# Fitting a minibinder to a bacterial PD(D/E)XK endonuclease domain

The target was a bacterial protein containing a PD(D/E)XK endonuclease domain, a fold common among enzymes that cut nucleic acids. The binding site was a largely helical surface that mixed greasy side chains with polar and charged ones.

Target sequence: MTRLNSRLEAEGAEFLVLGALLIEGIAAYKTYARMPGYDLVAVNPEKGLSVRVQVKSRWASDFDGGFLVGNFDCDFVVFVALNRGYRYGKAKGASTPGHGKKPPEYFVFPVNVVRAAIYEKSKWGKALLRSIPELESFRDNWGLIKDHLAFSLAEPLESAS

Starting binder: DERKRLARRFHLFLIRLEEALEKIADKLPEEDRERFREKMYEGFREMQNGFAEFLRERERRRQ

Computed backbone of the complex, before any changes:
Amino acid sequence: MTRLNSRLEAEGAEFLVLGALLIEGIAAYKTYARMPGYDLVAVNPEKGLSVRVQVKSRWASDFDGGFLVGNFDCDFVVFVALNRGYRYGKAKGASTPGHGKKPPEYFVFPVNVVRAAIYEKSKWGKALLRSIPELESFRDNWGLIKDHLAFSLAEPLESAS
Amino acid sequence: DERKRLARRFHLFLIRLEEALEKIADKLPEEDRERFREKMYEGFREMQNGFAEFLRERERRRQ
């Protein structure tokens, strides 16, 4: 199985997140080249509010459950498990081409969650998914970004009882 | 679901708390700011663990 180079992989993940934001009704734009600390800006132009979004991704479906964050100059980190198949093969070169492909998975993290999850400053800022309390509450939770942008939530209160 | 709605309210609170604490940090001498932020994130971690335990307890009782 041929793996995409890291630039295409990262760019693809950024477009996936941009698309997800737009589908959620959140106006968003990719930054200009060489913006440090974030990849996207999501906006509420009526309120004059914006958030800076860093996108992180892992290619393989069997990644080690973590991702690197070296710059916290952002408001949210969106992690994308691309799930493009098993990569970490067995010893002796065995492989199972095409196995393990799954749809991408998205986790929306306020940056303070990622900062709180980093338990060793000298370890290049690795965040382990398993060390994030209540990880599943961040899955597809674009409402975290909508709340920060002061959008009204679309979910009726009566249906929440 | 209820879990995600509660998480949104909890994390909105943490974000606003972080904003308030950063205003306090900005008034500190530069030498104290990093130490203050370290304690802040330690506290956030503890609060997140407590919230996660609260949610696990609710889910267990609902089964």
């Amino acid at each position: 199985m041929t793996r995409l180079n890291s630039r295409l992989e990262a760019e693809g993940a950024e477009f996936l997140v941009l698309g997800a934001l737009l589908i959620e009704g959140i106006a968003a734009y990719k930054t200009y080249a060489r913006m440090p600390g974030y990849d996207l800006v999501a906006v509420n132009p009526e309120k004059g509010l914006s958030v800076r979004v860093q996108v992180k991704s892992r290619w393989a479906s069997d990644f080690d459950g973590g991702f690197l964050v070296g710059n916290f100059d952002c408001d949210f980190v969106v992690f994308v498990a691309l799930n493009r198949g098993y990569r970490y093969g067995k010893a002796k070169g065995a492989s199972t081409p095409g196995h393990g492909k799954k749809p991408p998975e998205y986790f929306v993290f306020p940056v303070n969650v990622v900062r709180a999850a980093i338990y060793e400053k000298s370890k290049w800022g690795k965040a382990l998914l398993r060390s994030i309390p209540e990880l599943e509450s961040f899955r597809d939770n674009w409402g975290l970004i909508k709340d920060h942008l002061a959008f009204s939530l679309a979910e009726p209160l009566e249906s929440a009882s | 679901d209820e879990r995600k709605r509660l998480a949104r309210r909890f994390h909105l609170f943490l974000i606003r708390l972080e904003e308030a604490l950063e205003k306090i940090a900005d008034k500190l001498p530069e030498e104290d700011r990093e130490r203050f932020r370290e304690k802040m994130y330690e506290g956030f971690r503890e609060m997140q663990n407590g919230f996660a335990e609260f949610l696990r307890e609710r889910e267990r009782r609902r089964q």

The binder had 63 residues and two helices, so every residue numbered above 63 here belongs to the target. A script made each candidate by editing the template, meaning the best design up to that point. All structures and outcomes were computed, and none was measured in an experiment.

## The inner faces of the two helices

The first candidate, A7F, scored above the starting design. In helix 1, alanine had only grazed the target's S137 and L144, whereas phenylalanine lay against both and reached E134 and F138. Covering this partly hydrophobic patch probably outweighed the loss of the binder's K4 contacts, including a hydrogen bond to the R139 backbone. This became the template.

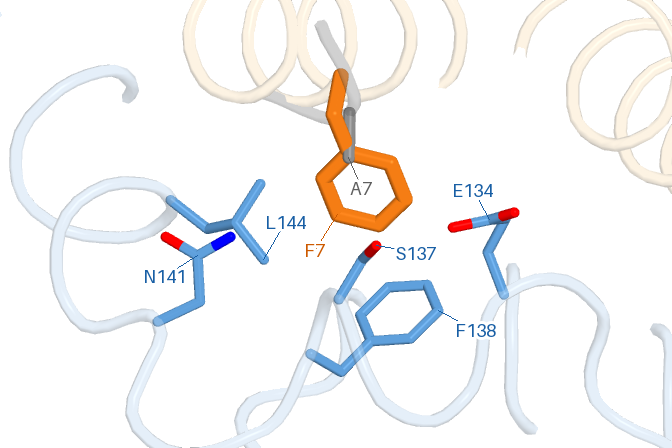
A7F beside target residues E134, S137, F138 and L144, with the old side chain gray, the new one orange and the target blue. Only one of the repeated predictions is pictured each time, with dashes for its possible hydrogen bonds; the text goes by what most predictions agree on, which may be fewer bonds.

With I15S+N49L, predicted affinity rose. In helix 1, isoleucine had rested on the target's P110, while the smaller serine hydrogen-bonded to N112 and H148. In helix 2, leucine settled onto P133, which asparagine had hardly reached. Each edit plausibly suited its surroundings, one polar and one greasy, but their effects were never separated. Both were carried forward.

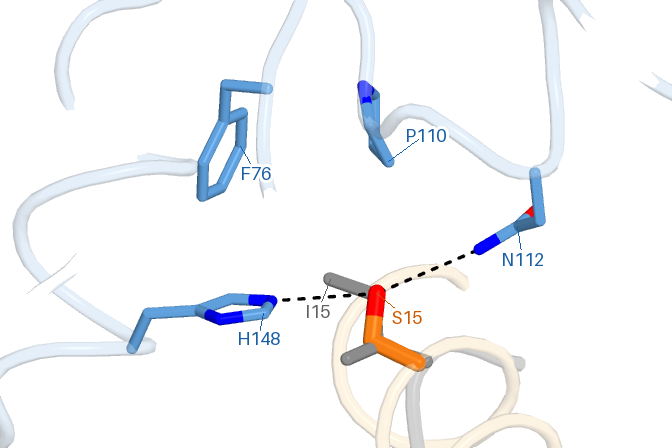
I15S with target residues P110, N112 and H148.

D1S+H11Y scored level with the template and was not kept. Position 1, at the binder's tip, made no lasting target contact with either side chain. In helix 1, tyrosine kept histidine's contacts with P110 and F138 and added V113, which the binder's Q48 stopped touching.

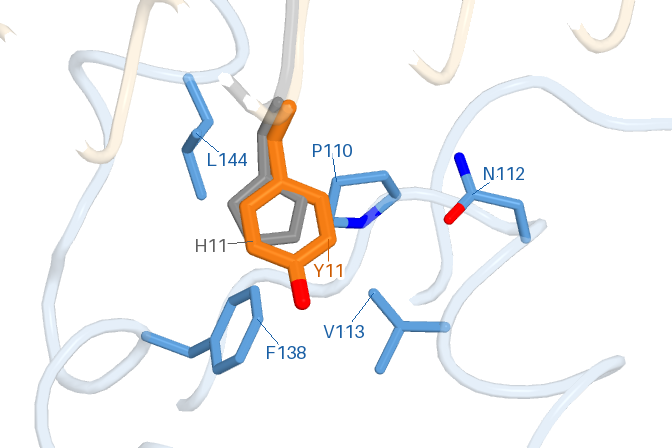
H11Y with target residues P110, V113 and F138.

Predicted affinity fell sharply for F7Y+Q48V. Tyrosine kept E134 and S137 but lost F138 and L144, perhaps because its hydroxyl was awkward in a greasy patch. In helix 2, valine touched P133 in place of V113 and could not make glutamine's hydrogen bond to N112. Either edit could have been responsible.

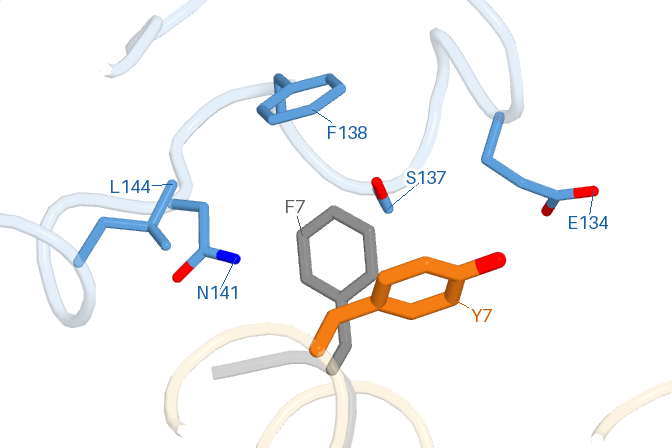
F7Y with target residues E134, S137, F138 and L144.

H11Y on its own left predicted affinity essentially unchanged. Again the tyrosine gained V113 as the binder's Q48 lost it, which suggested an even trade. A new salt bridge between the binder's R45 and the target's E120 brought no evident benefit, and histidine stayed.

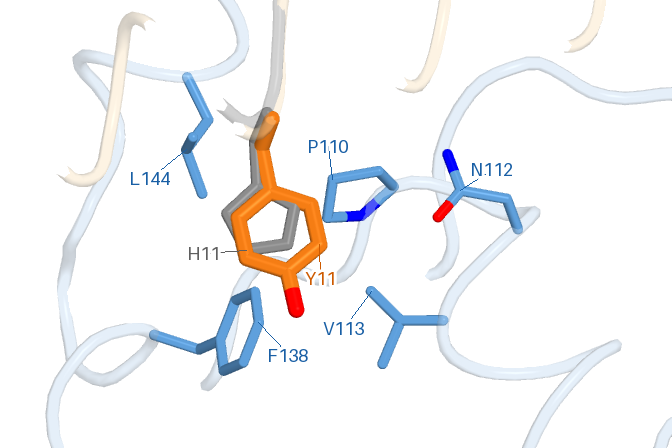
H11Y with target residues P110, V113, F138 and L144.

D1S alone also scored about the same as the template. Neither aspartate nor serine engaged the target steadily, so the charge at this tip seemed unimportant. The edit was set aside.

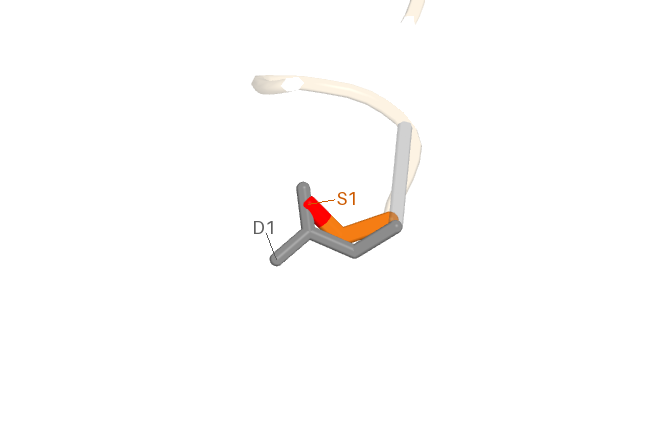
D1S, with no target residue near enough to be drawn.

F7Y+R8Y scored far below the template. The complex could not be modelled reliably, so only the old contacts offered clues. Next to F7 in helix 1, R8 had lain against the target's G143 and L144, formed a salt bridge with D147 and hydrogen-bonded to S152. Tyrosine could not supply that positive charge, though the simultaneous edit at position 7 left the cause open.

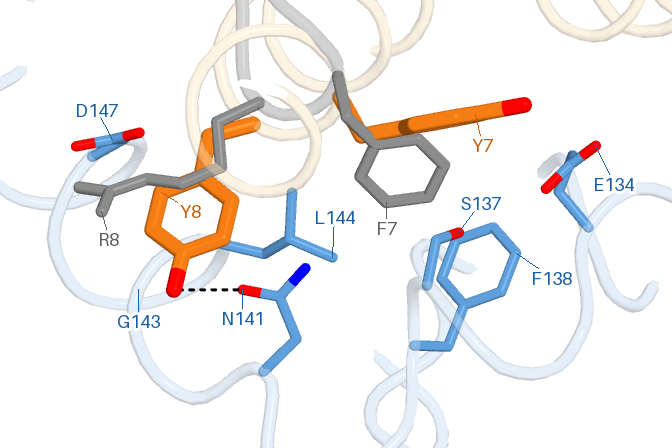
R8Y and F7Y with target residues F138, G143, L144 and D147.

## Around the target's N112, Y119 and P133

H11M+Y41Q brought a large fall in predicted affinity. Methionine kept F138 and exchanged P110 for L144. In helix 2, tyrosine had spanned the target's N112, R115 and Y119, but glutamine reached only R115. The binder's S15 and E18 also lost their hydrogen bonds to N112. Removing the broad ring may have loosened this region, although the methionine could have contributed.

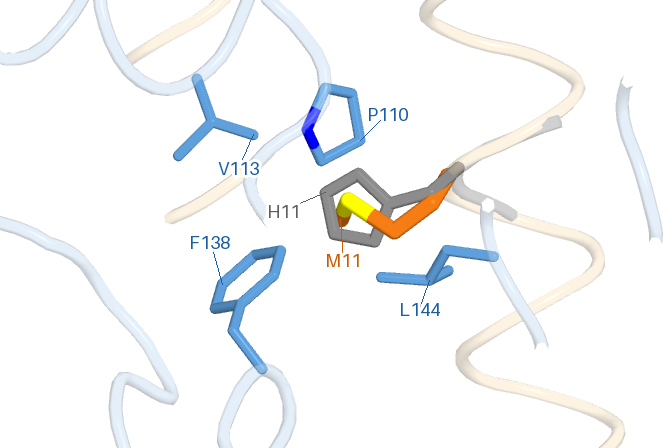
H11M with target residues P110, F138 and L144.

The next candidate, E42Q+F44H, scored well below the template. Both edits lay in helix 2. Position 42 went from no stable contact to brushing the target's Y119. Histidine stayed against N112, as phenylalanine had, and added a hydrogen bond to it, but the binder's S15 lost its own bond there and Y41 slipped off N112. The new bond may have come at the expense of a better arrangement, though neither edit was tried alone.

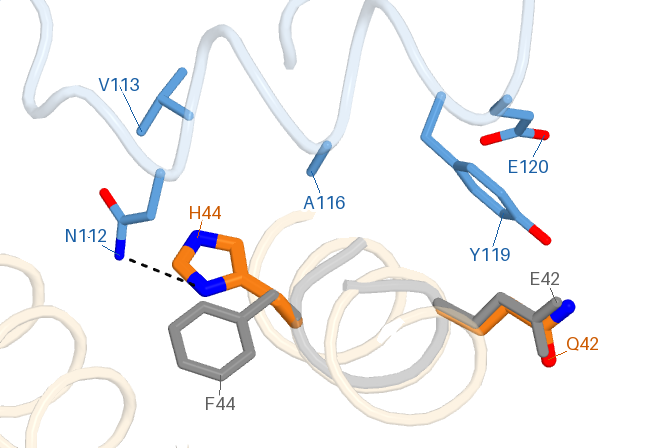
F44H and E42Q with target residues N112 and Y119.

For F7V+E22L, predicted affinity fell. Valine retained only S137 of the surface phenylalanine had covered, and was probably too short to reach F138 and L144. Farther along helix 1, glutamate had been in faint contact with the target's R115, while leucine found no steady partner. Both losses may have counted.

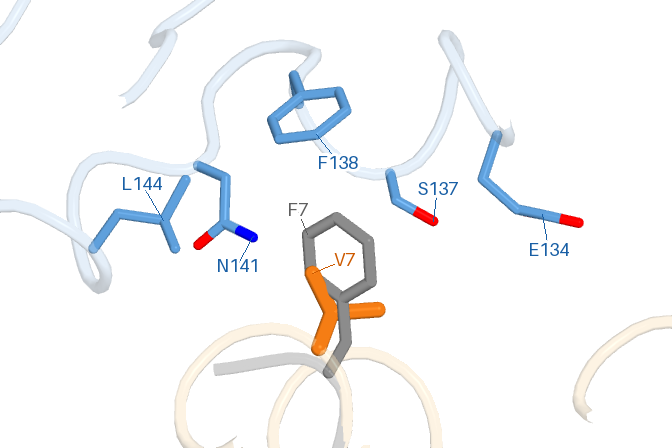
F7V with target residues S137, F138 and L144.

R37K made no appreciable difference to the score and was not adopted. This helix 2 position sat near the target's R115, and exchanging arginine for lysine left two positive charges close together, just as before.

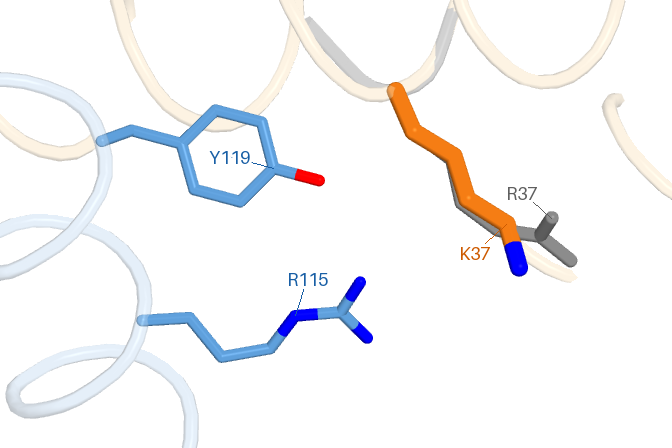
R37K with target residues R115 and Y119.

Predicted affinity dropped steeply with R5K+A52F. Position 5 in helix 1 stayed clear of the target. In helix 2, phenylalanine pressed on P133 and E134, which alanine had only skimmed, but the binder's Q48 lost N112 and V113, and L55 lost E134. The ring may have propped the helix away from the surface, although the lysine's part was not tested separately.

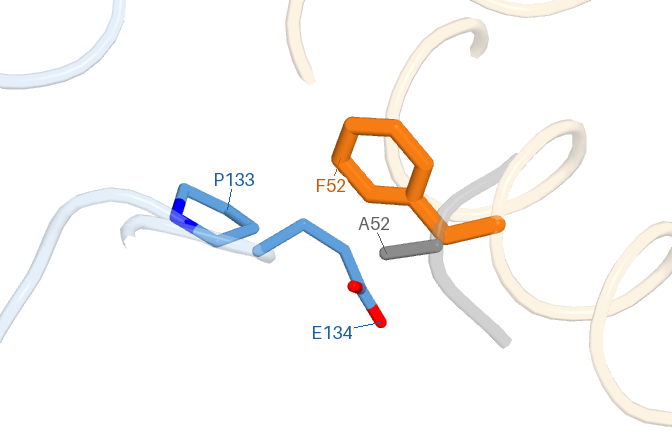
A52F with target residues P133 and E134.

F7Y+E38F came in far below the template. Tyrosine hydrogen-bonded to the target's P133 backbone and kept F138, yet lost L144. In helix 2, phenylalanine still touched Y119, but the backbone hydrogen bond seen with glutamate was gone. Every candidate carrying F7Y had now fared badly, which cast suspicion on the hydroxyl, though each had also carried another edit.

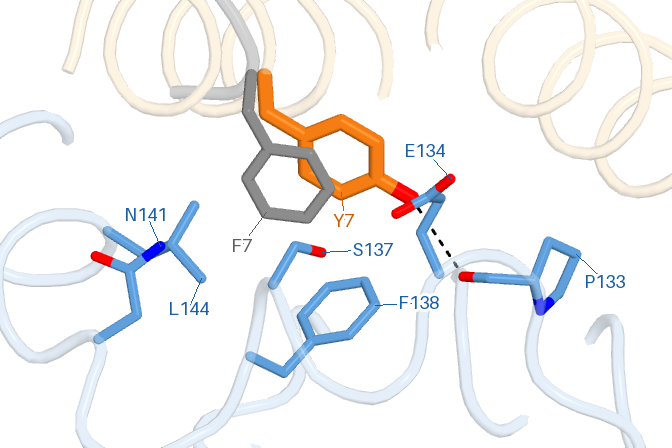
F7Y with target residues P133, E134, F138 and L144.

## Along helix 1 and the interface edges

D1S+E18A scored above the template, and both edits were kept. Position 1 remained away from the target. In helix 1, alanine still touched N112 but gave up glutamate's hydrogen bond to it. The binder's Y41 gained A116 and E34 gained Y119, while Q48 lost N112 and V113.

Since D1S had been neutral alone, E18A was the likelier cause. Alanine favors helices and avoids the cost of partly burying a charge, but the contacts themselves gave no clear explanation.

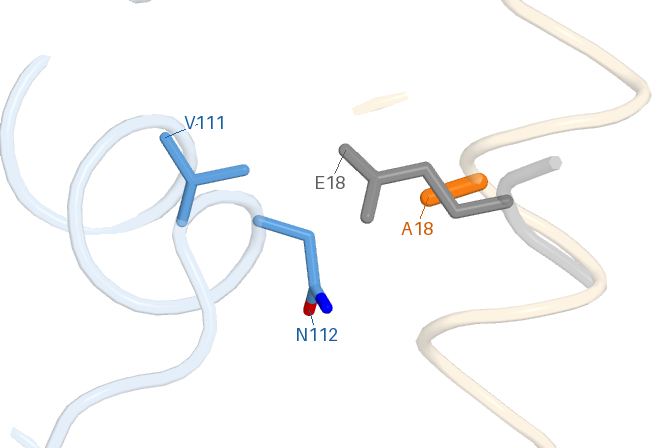
E18A with target residues V111 and N112.

After E19T, predicted affinity held steady. In the new template, this helix 1 glutamate lay near the target's negatively charged D75. Threonine removed that pairing and made no lasting contact of its own, so any repulsion had probably been weak. The template was unchanged.

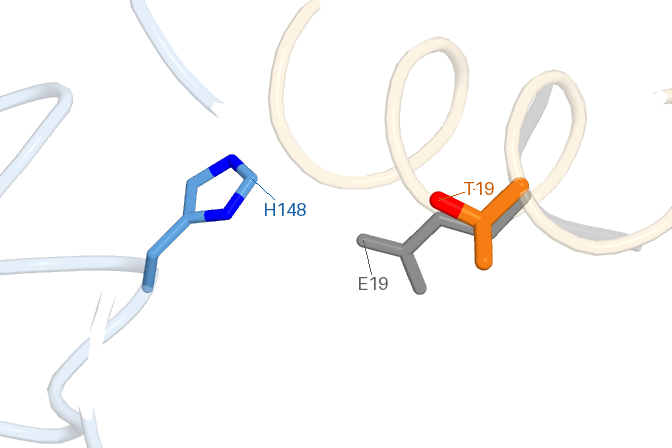
E19T with target residue H148.

F7L scored below the template. Leucine held on to S137 and F138 and touched E134, but lost L144, and the return of the binder's K4 contacts did not make up the difference. This single edit suggested that being hydrophobic was not enough, and that phenylalanine's long, flat shape mattered too.

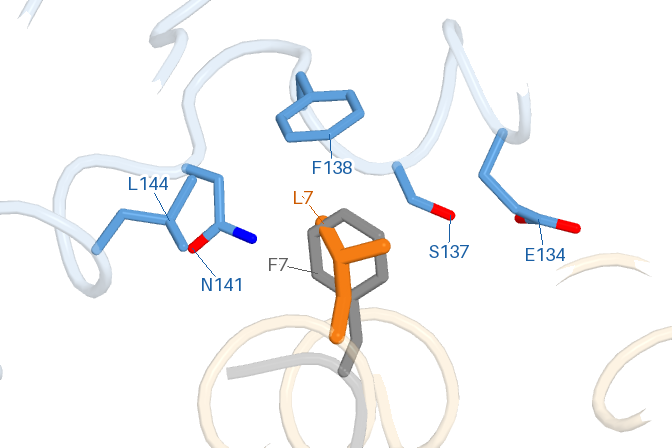
F7L with target residues E134, S137, F138 and L144.

With L14P+R56Q, predicted affinity fell a long way. No dependable model of the complex emerged. L14 had only brushed the target's N112, and R56 in helix 2 had made no steady contact, so lost contacts explained little. Proline lacks the backbone NH needed for helical hydrogen bonding and may have disrupted helix 1, though it was not tried alone.

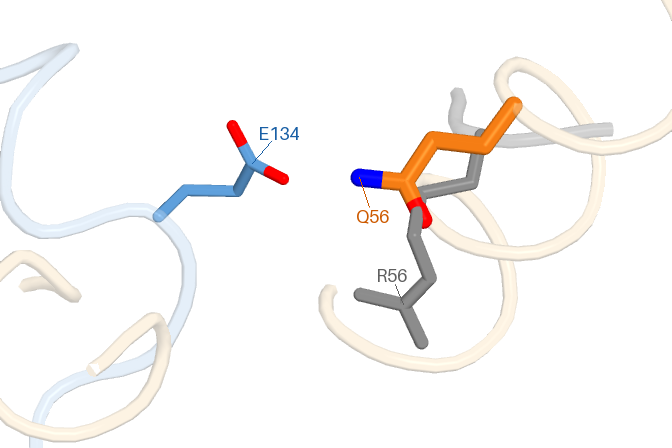
R56Q near target residue E134, with the variant laid onto the template's pose.

E34L scored on a par with the template and was not taken up. In helix 2, glutamate had rested against the target's Y119 and hydrogen-bonded to it, while leucine scarcely reached it. That bond apparently added little, perhaps because water could substitute for it.

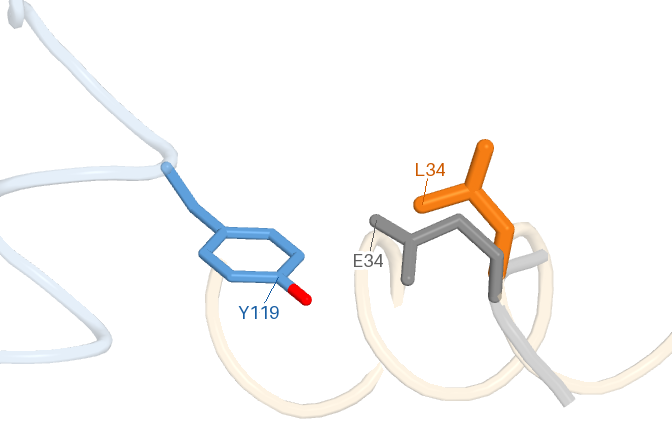
E34L with target residue Y119.

## The whole interface

The best design overall combined D1S+A7F+I15S+N49L+E18A. It scored far above the start, and its interface was predicted with confidence.

Final binder: SERKRLFRRFHLFLSRLAEALEKIADKLPEEDRERFREKMYEGFREMQLGFAEFLRERERRRQ

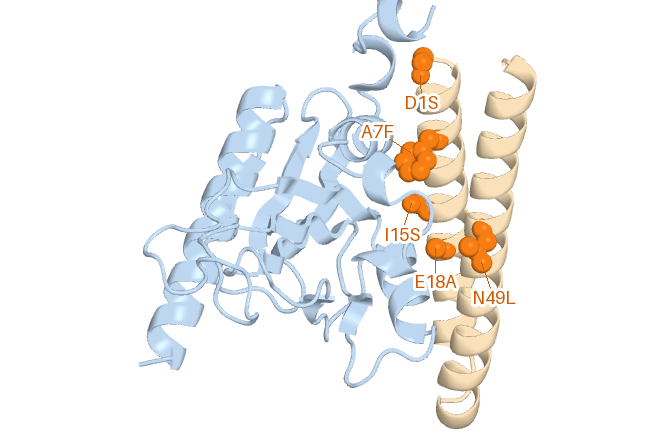
The final complex, with the target pale blue, the binder pale orange and side chains that differ from the start as orange spheres.

The clearest preference in the predictions was for phenylalanine at binder position 7, covering the target's S137, F138 and L144. Alanine and leucine scored lower there, as did candidates containing valine or tyrosine. Beside it, the favored design kept a positive R8 against D147 and E155, while position 11 accepted histidine or tyrosine on F138.

Around the target's N112, the predictions favored a small hydrogen-bonding serine at 15, alanine at 18 and the aromatic Y41 and F44. Along P133 and E134, they favored glutamine at 48, a greasy leucine at 49 and a small alanine at 52. These preferences came from paired edits and were less certain. Positions 1, 19, 34 and 37 tolerated the replacements tried.

The predictions argued against bulk at 52, proline within helix 1 and swapping the rings at 41 or 44 for more polar side chains, again on paired evidence. Extra hydrogen bonds did not guarantee a higher score, and what seemed to count most was matching each side chain's size and polarity to the surface it faced.